Fitting a minibinder to a DUF6634 family protein

An exposed strand edge poses a particular chemical problem: its backbone needs hydrogen-bond partners, but any partner must also fit among the surrounding side chains. On this DUF6634 family protein from Rhodobacterales, those surroundings mixed nonpolar patches with an acidic loop and a basic helix.

The target sequence was: MTSRSFELGISGPTSDDLKNAPTISPWIAIRDPEYGGAILVGMQTGHPTLRGPLISTSRLCGIDASRTWARTVSRWYRLNDPATADNLTERLGRKAAGLRARALEFSELQALIAEDLVREGLKDV

The starting binder, 65 residues long, was: MRLTIEEAVERAIERLRRAEDPDDVVFVFVRGLDFDEDLEFLAQQKRRIREAGFEDRVIFLEFDP

The two are predicted to dock like this:
């Protein structure tokens, strides 16, 4: 994990950064149970190498306040619909409940990223 | 010692069989983080889960590092 990805999350993407970025829709944020911090889980399109639609990301380093993009350790993502009971169940059926039970509220997600920024020396306590 | 994905799937199926309401139990396995076995081996594990009747209770994700 590098401080560059966290710096990029503060600055945000250019339009060129997002042009070829994969999209996750629906998306859900959860706490990484092993390493802490936040990750995204959701249905992706446009990833250069992954084939399955359902993915989990590396650690979130930044997220747009309007929830249109995210930066992980490795890449930019475009974000469309956040997960709801309806859209997640439509995609995942009965599996949706287990993922929804782990969901972070957006303010919790932002707080976890802020904690990481403090740890990286990029934000004052 | 860490469990292999085969052992972890076996334990998940056993736990699901003992649950009085399996709708409350969901297992998540992440390829590329929890295990790295090839797609043929993964297909075998998915079939074990399906034949046990728990396809809807087990989620496989792909990890994007």
């Amino acid at each position: 994990m590098t401080s560059r990805s966290f710096e990029l999350g503060i600055s945000g993407p250019t339009s060129d950064d997002l042009k070829n970025a994969p999209t996750i829709s629906p998306w859900i944020a959860i706490r990484d149970p092993e390493y802490g911090g936040a990750i995204l889980v959701g249905m992706q399109t446009g990833h250069p190498t992954l084939r399955g639609p359902l993915i989990s990301t590396s650690r979130l380093c930044g997220i747009d306040a309007s929830r249109t993009w995210a930066r992980t350790v490795s890449r930019w993502y475009r974000l469309n619909d956040p997960a709801t009971a309806d859209n997640l169940t439509e995609r995942l059926g009965r599996k949706a409940a287990g993922l929804r039970a782990r969901a972070l509220e957006f303010s919790e997600l932002q707080a976890l990223i802020a904690e990481d920024l403090v740890r990286e020396g990029l934000k004052d306590v | 010692m860490r469990l292999t994905i085969e052992e972890a799937v076996e334990r998940a199926i056993e736990r699901l069989r003992r649950a009085e309401d399996p709708d409350d139990v969901v297992f998540v396995f992440v390829r590329g983080l929890d295990f790295d076995e090839d797609l043929e081996f993964l297909a075998q594990q998915k079939r074990r889960i399906r034949e046990a009747g728990f396809e809807d209770r087990v989620i496989f994700l792909e990890f994007d590092p």

The structures and binding effects described here were all predicted by computation, and none was measured.

In the starting model, the binder's second strand ran alongside the target, with the backbones of E62 and D64 bonding along target L54, S56 and S58. Binder L61 lay against target V41 and L54, while binder D23 and D56 formed salt bridges with target R94. Each round made replacements in the best design so far, called the reference. Residues below belong to the binder unless marked as the target's.

1. The first round introduced R57Q, F63Y and P65E, and predicted binding was weaker. Loop residue R57 had sat near the like-charged target R94, strand residue F63 had rested on target T57 and S58, and the P65 backbone had bonded to target S58 and S74. The variant could not be placed reliably, so its contacts offered no explanation. The starting design remained the reference.

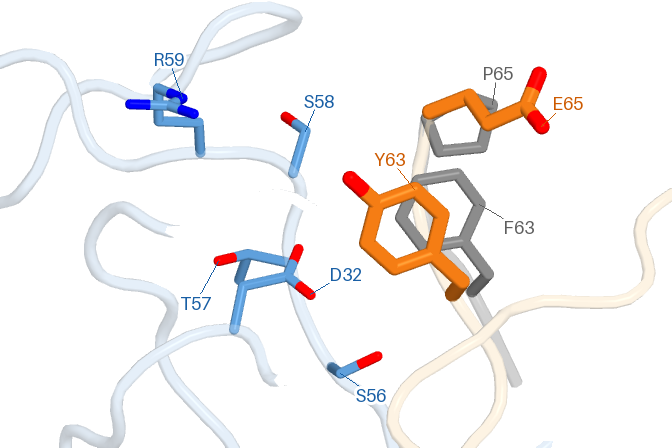
F63Y and P65E near target S56, T57 and S58, with old side chains gray, new ones orange and target residues blue. Dashes in these pictures mark polar contacts in a single prediction; the text counts only contacts that most of the models share.

2. With D23G and E62N, the design was expected to be a much stronger binder. Loop residue 23 gave up its salt bridge to target R94, while neighboring D24 gained one to target R102. N62 kept the strand pairing, exchanging glutamate's contacts with target L50 and G52 for packing against target I55 and a hydrogen bond to the target L54 backbone. The shorter, neutral amide may have suited the strand edge, although neither replacement was tested alone. Both entered the reference.

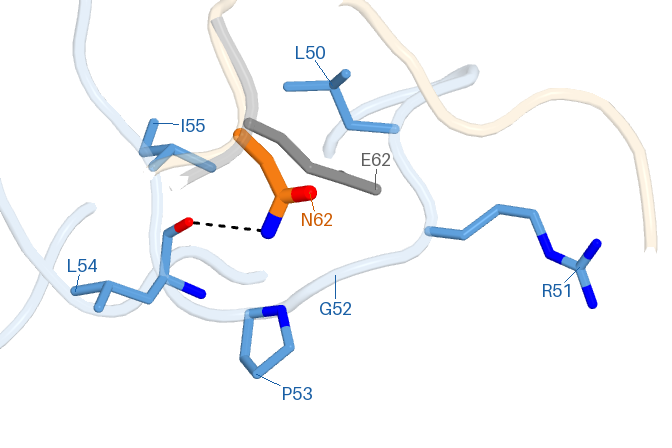
E62N beside the target segment from L50 to I55.

3. M1P and R47E left predicted binding about the same. Proline at the amino terminus brushed target Y35, where methionine had made no lasting contact. Position 47, in the second helix, engaged the target with neither charge, which plausibly explained its tolerance. The reference was kept.

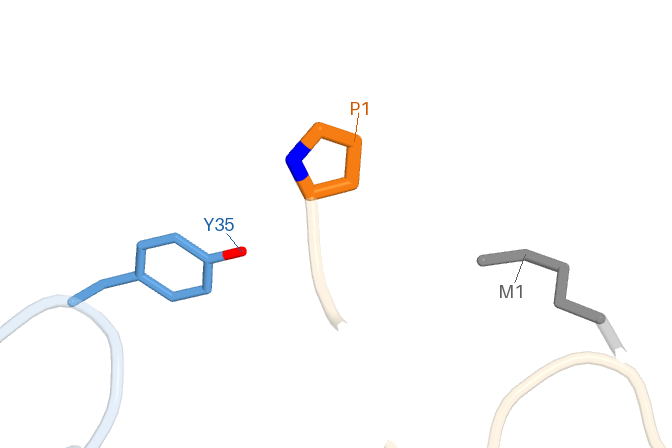
M1P near target Y35, with the old binder laid onto the new pose.

4. Pairing R15E with F63S made predicted binding much weaker. R15, in the first helix, had been near the like-charged target R102, and F63 had covered target T57 and S58. No dependable arrangement emerged for the variant. Losing the ring may have mattered in this setting, but the replacements could not be judged separately, and the pair was set aside.

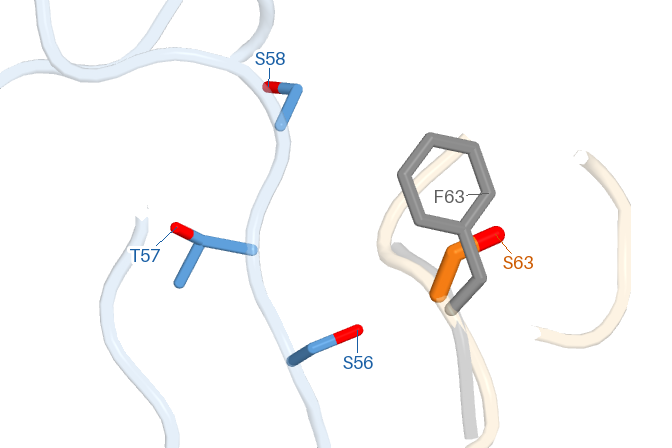
F63S beside target S56, T57 and S58.

5. The combination D24L, F29L and F63S was expected to be a much weaker binder. L24 could not retain the salt bridge to target R102, and S63 only grazed target L50 and S56. In the first strand, L29 still met target P33 and E34 but lost phenylalanine's reach to target I39 and S56. N62 also lost its hold on target L54 and I55, suggesting a general loosening. The reference stood.

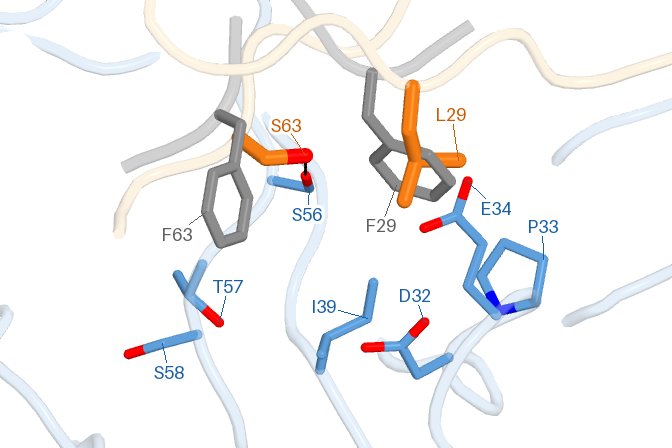
F29L and F63S among target P33, E34, I39 and S56 to S58.

6. After F27H, L39E and N62Y, predicted binding was much weaker. F27, in the first strand, had nestled against target I30, L99 and R102, whereas helical L39 had only skimmed target R51. Tyrosine may have been too bulky for the space N62 occupied beside target L54 and I55, but the modelled complex was too uncertain to show this. Nothing was carried forward.

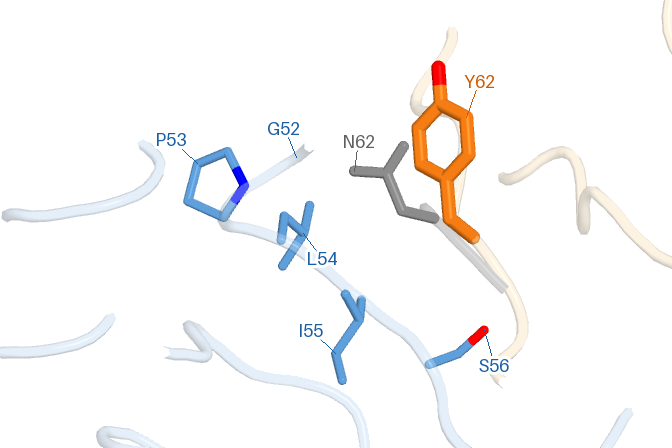
N62Y along the target segment from G52 to S56.

7. This round combined N62E with F63Y and gave much weaker predicted binding. Y63 lay on target T57 and S58 as phenylalanine had. The restored glutamate kept the strand pairing but reached toward the backbone of target R51 and G52. The binder shifted, and D24 lost its salt bridge to target R102. Together with round 2, this suggested a preference for asparagine over glutamate, and the reference kept N62 and F63.

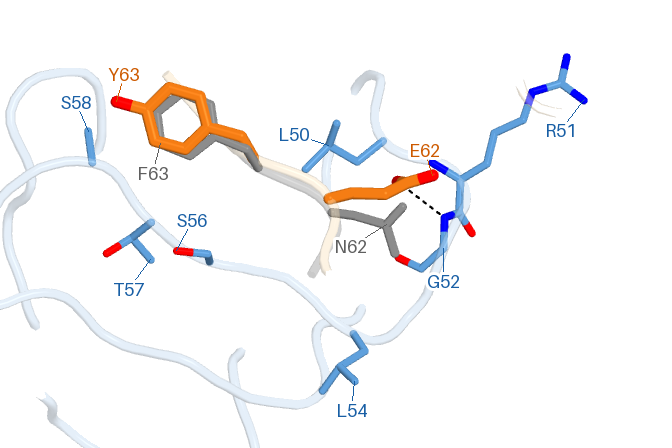
N62E and F63Y with target R51, G52, L54 and S56 to S58.

8. R15E, F27P and R47E produced a design expected to be a stronger binder. E15 removed a positive charge from beside target R102. P27 gave up target I30 and L99 but met target P33 while retaining R102. Near the amino terminus, the R2 and L3 backbones gained hydrogen bonds to target Y35 and E34, although the D24 salt bridge disappeared. Reduced repulsion and closer engagement of the acidic loop may both have contributed. All three replacements joined the reference.

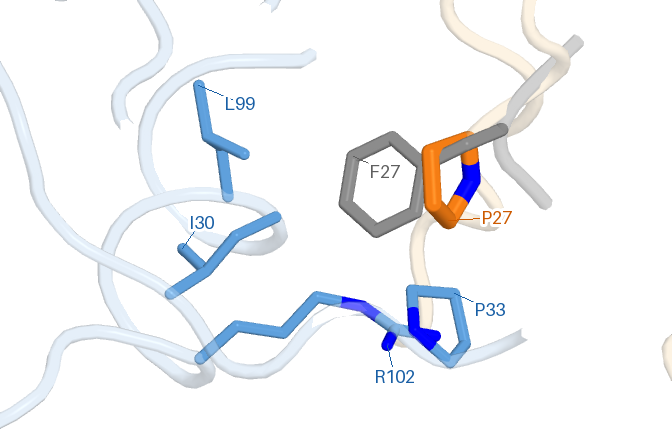
F27P among target I30, P33, L99 and R102.

9. With V25I, L33V and F63Y, predicted binding became much weaker. Loop residue V25 had fitted against target K95 and G98, its backbone bonding to target R102; the larger isoleucine merely brushed target G98. Position 33 stayed off the interface, and Y63 contacted target T57 and S58. R2, meanwhile, lost its salt bridges to target D32 and E34. The losses at positions 25 and 2 offered a plausible explanation, and the reference was unchanged.

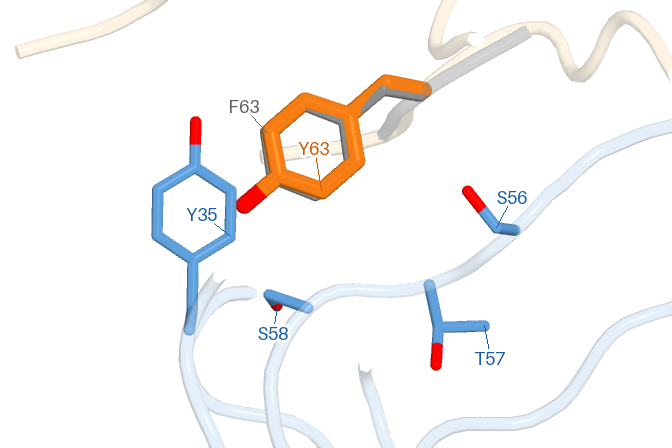
F63Y with target Y35, S56, T57 and S58.

10. F60W and F63S, both in the second strand, yielded much weaker predicted binding. F60 had made only glancing contact with target L54, and F63 had leaned on target T57. The variant had no reliable placement, leaving it unclear whether the added bulk, the lost ring or their combination was responsible. The pair was not adopted.

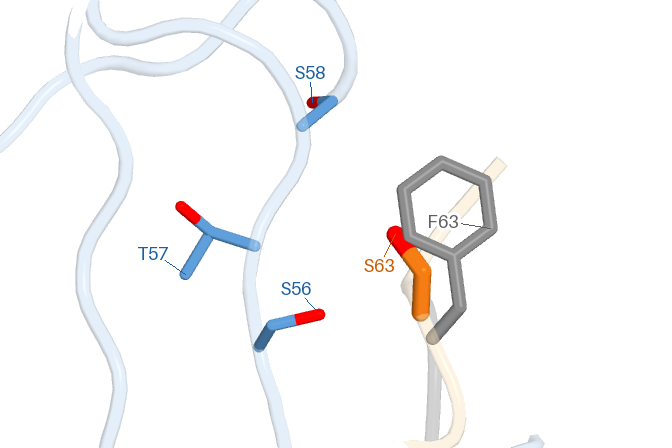
F63S next to target S56, T57 and S58.

11. The design carrying E55R, D56H and D64H was expected to be a much weaker binder. Of these loop residues, E55 had lightly touched target K95, and D56 had paired with target R94. D64 had formed a salt bridge with target R75 and hydrogen bonds with target H47 and Y77. Removing acids from such basic surroundings probably spoiled the charge match, though no trustworthy complex emerged. The reference retained all three acids.

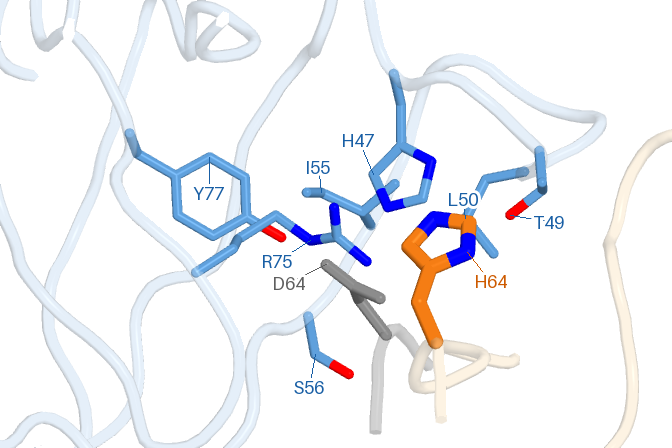
D64H near target H47, R75 and Y77, with the variant laid onto the earlier design's pose.

12. R2K and L39D made predicted binding much weaker. R2 had bridged target D32 and E34 and lain against target Y35, while L39 had no persistent target contact. Lysine lacks arginine's broad hydrogen-bonding group, and aspartate may have destabilized the second helix. With the variant's position uncertain, both explanations remained open, and neither replacement was kept.

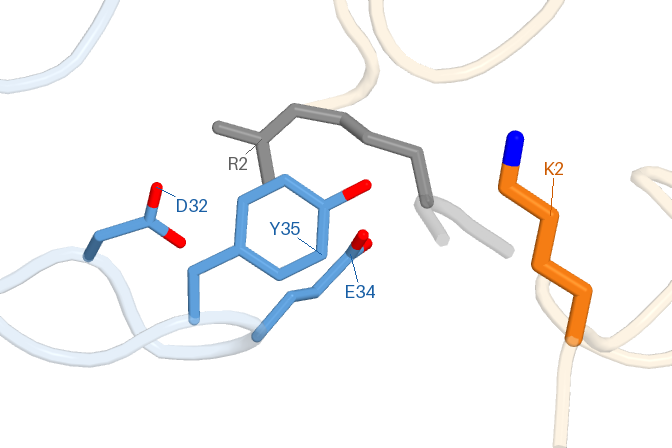
R2K near target D32, E34 and Y35, with the variant laid onto the earlier design's pose.

13. Next came V25T, F29W and F63M, for which predicted binding was much weaker. Threonine added polarity where valine had met target K95 and G98. Tryptophan enlarged the ring seated among target P33, E34, I39 and S56, and methionine replaced the ring on target T57. Any of these could have disturbed packing, but no convincing arrangement was found. The reference stayed in place.

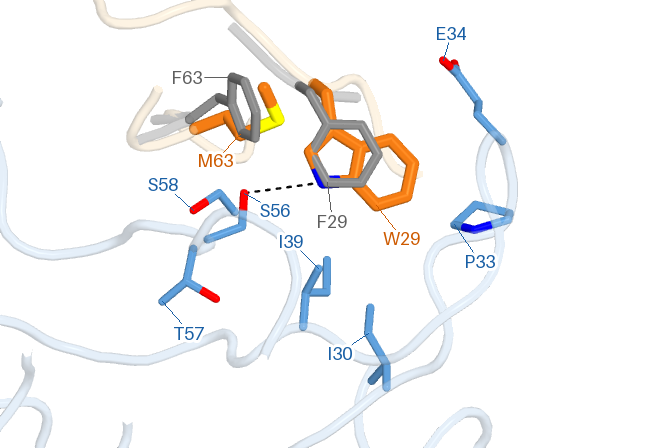
F29W and F63M with target P33, E34, I39, S56 and T57.

14. F29E, V58L and L61I gave a design expected to be a much weaker binder. Glutamate put a charge where F29 had met nonpolar target I39 and acidic target E34, a likely mismatch. In the second strand, the V58 backbone had bonded to target K95, and L61 had fitted against target V41, L54 and S56. The new contacts could not be established, so the cause remained uncertain. The reference was retained.

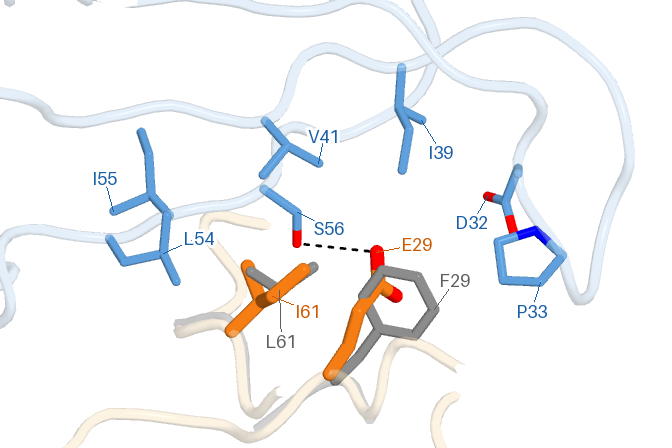
L61I and F29E among target P33, I39, V41, L54 and S56.

15. With D24L, V26A and F63S, predicted binding was stronger. D24 no longer had a salt bridge to lose, and leucine there lightly touched target G98, A101 and R102. A26, like valine, only grazed target R102. S63 traded packing on target T57 for slight contact with target L50 and S56. Elsewhere, E15 gained a salt bridge to target R102, and R11 settled against target P33, though near that same arginine. N62 lost its side-chain bond to target L54 and its packing on target I55. All three replacements entered the reference. F63S had accompanied losses in rounds 4, 5 and 10, so its effect either depended on context or was outweighed by other replacements.

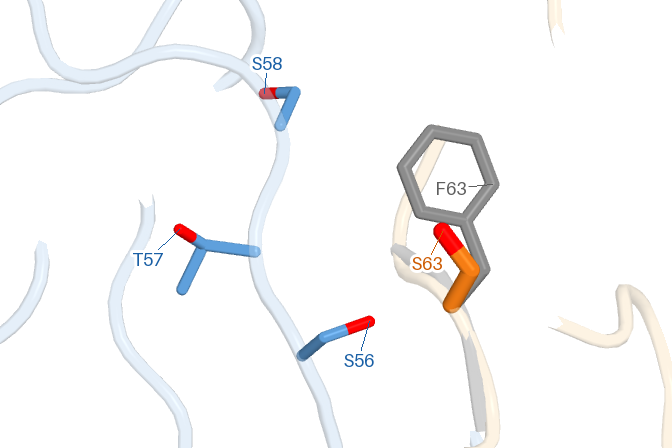
F63S alongside target S56, T57 and S58.

16. M1L, R11M and G23T led to weaker predicted binding. L1 preserved the backbone bond to target Y35, and T23 skimmed target G98 as glycine had. The clearest difference lay in the first helix, where M11 contacted target E34 instead of P33. Removing a positive charge near target R102 might have been expected to help, so the contacts did not readily explain the result. The reference stood.

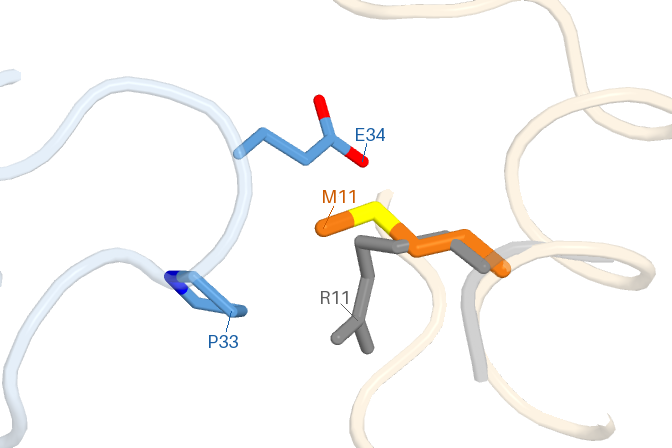
R11M beside target P33 and E34.

17. After M1P, E14R and F60W, predicted binding was essentially unchanged. P1 maintained the backbone bond to target Y35, helical position 14 remained out of contact, and W60 touched target L54 as lightly as phenylalanine had. These side chains appeared to matter little in this setting, and the reference was kept.

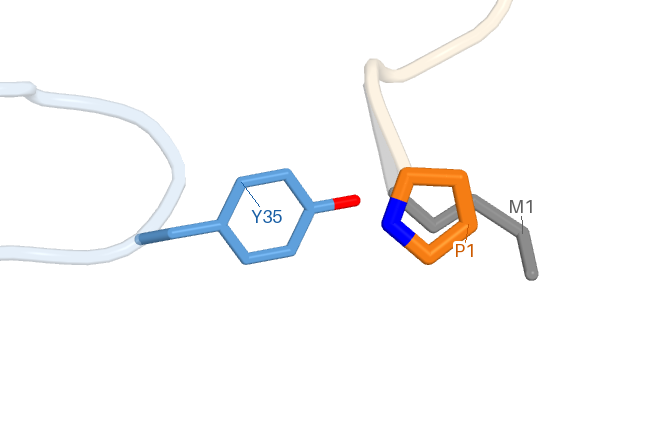
M1P next to target Y35.

18. The variant with L3R, L61H and N62F was expected to be a much weaker binder. L3 had held target E34 through packing and a backbone bond. Histidine brought polarity to the site facing target V41 and L54, and phenylalanine removed the amide that had bonded to the target R51 backbone. Disruption of the paired strand was plausible, but the variant could not be positioned with confidence. The reference did not change.

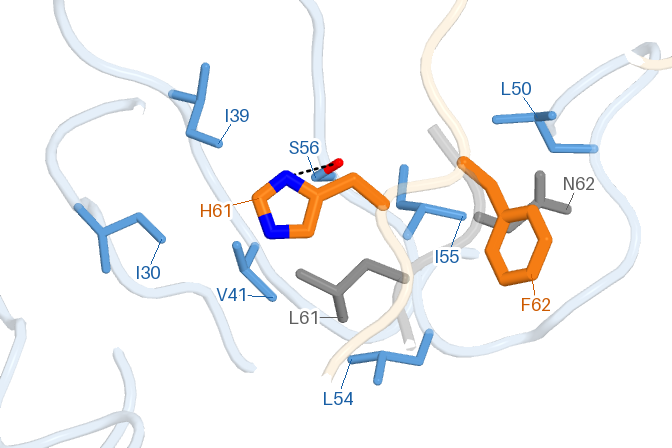
N62F and L61H among target V41, L50, L54, I55 and S56.

The best design overall came from round 15 and carried R15E, D23G, D24L, V26A, F27P, R47E, E62N and F63S. Its interface was modelled with confidence, and it was expected to be a much stronger binder than the starting design.

Its sequence was: MRLTIEEAVERAIEELRRAEDPGLVAPVFVRGLDFDEDLEFLAQQKERIREAGFEDRVIFLNSDP

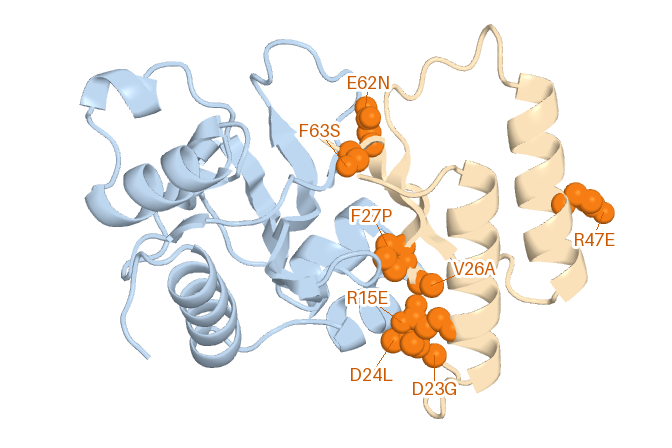
The final complex, with the target pale blue, the binder pale orange and side chains that differ from the start shown as orange spheres.

The predictions favored a binder strand paired with the target backbone from L54 to S58. Aliphatic I59 and L61 covered target V41, L54 and L92, the small amide of N62 lay along the strand edge, and acidic D64 engaged target H47, R75 and Y77. Around this core, the favored design matched charges: E15 with target R102, D56 with target R94, and R2 with target D32 and E34. Compact V25 and P27 fitted against the target helix, while the phenyl ring of F29 reached target P33 and I39.

The predictions disfavored designs with glutamate or an aromatic residue at 62, tyrosine at 63, an acid at 39, loss of the acids at 56 and 64, or the tested substitutes for R2, V25, F29 and L61. Positions 1, 14 and 47 appeared tolerant, and serine at 63 was favored in only one combination. Because every round changed several residues, these preferences remained inferences from combinations of replacements.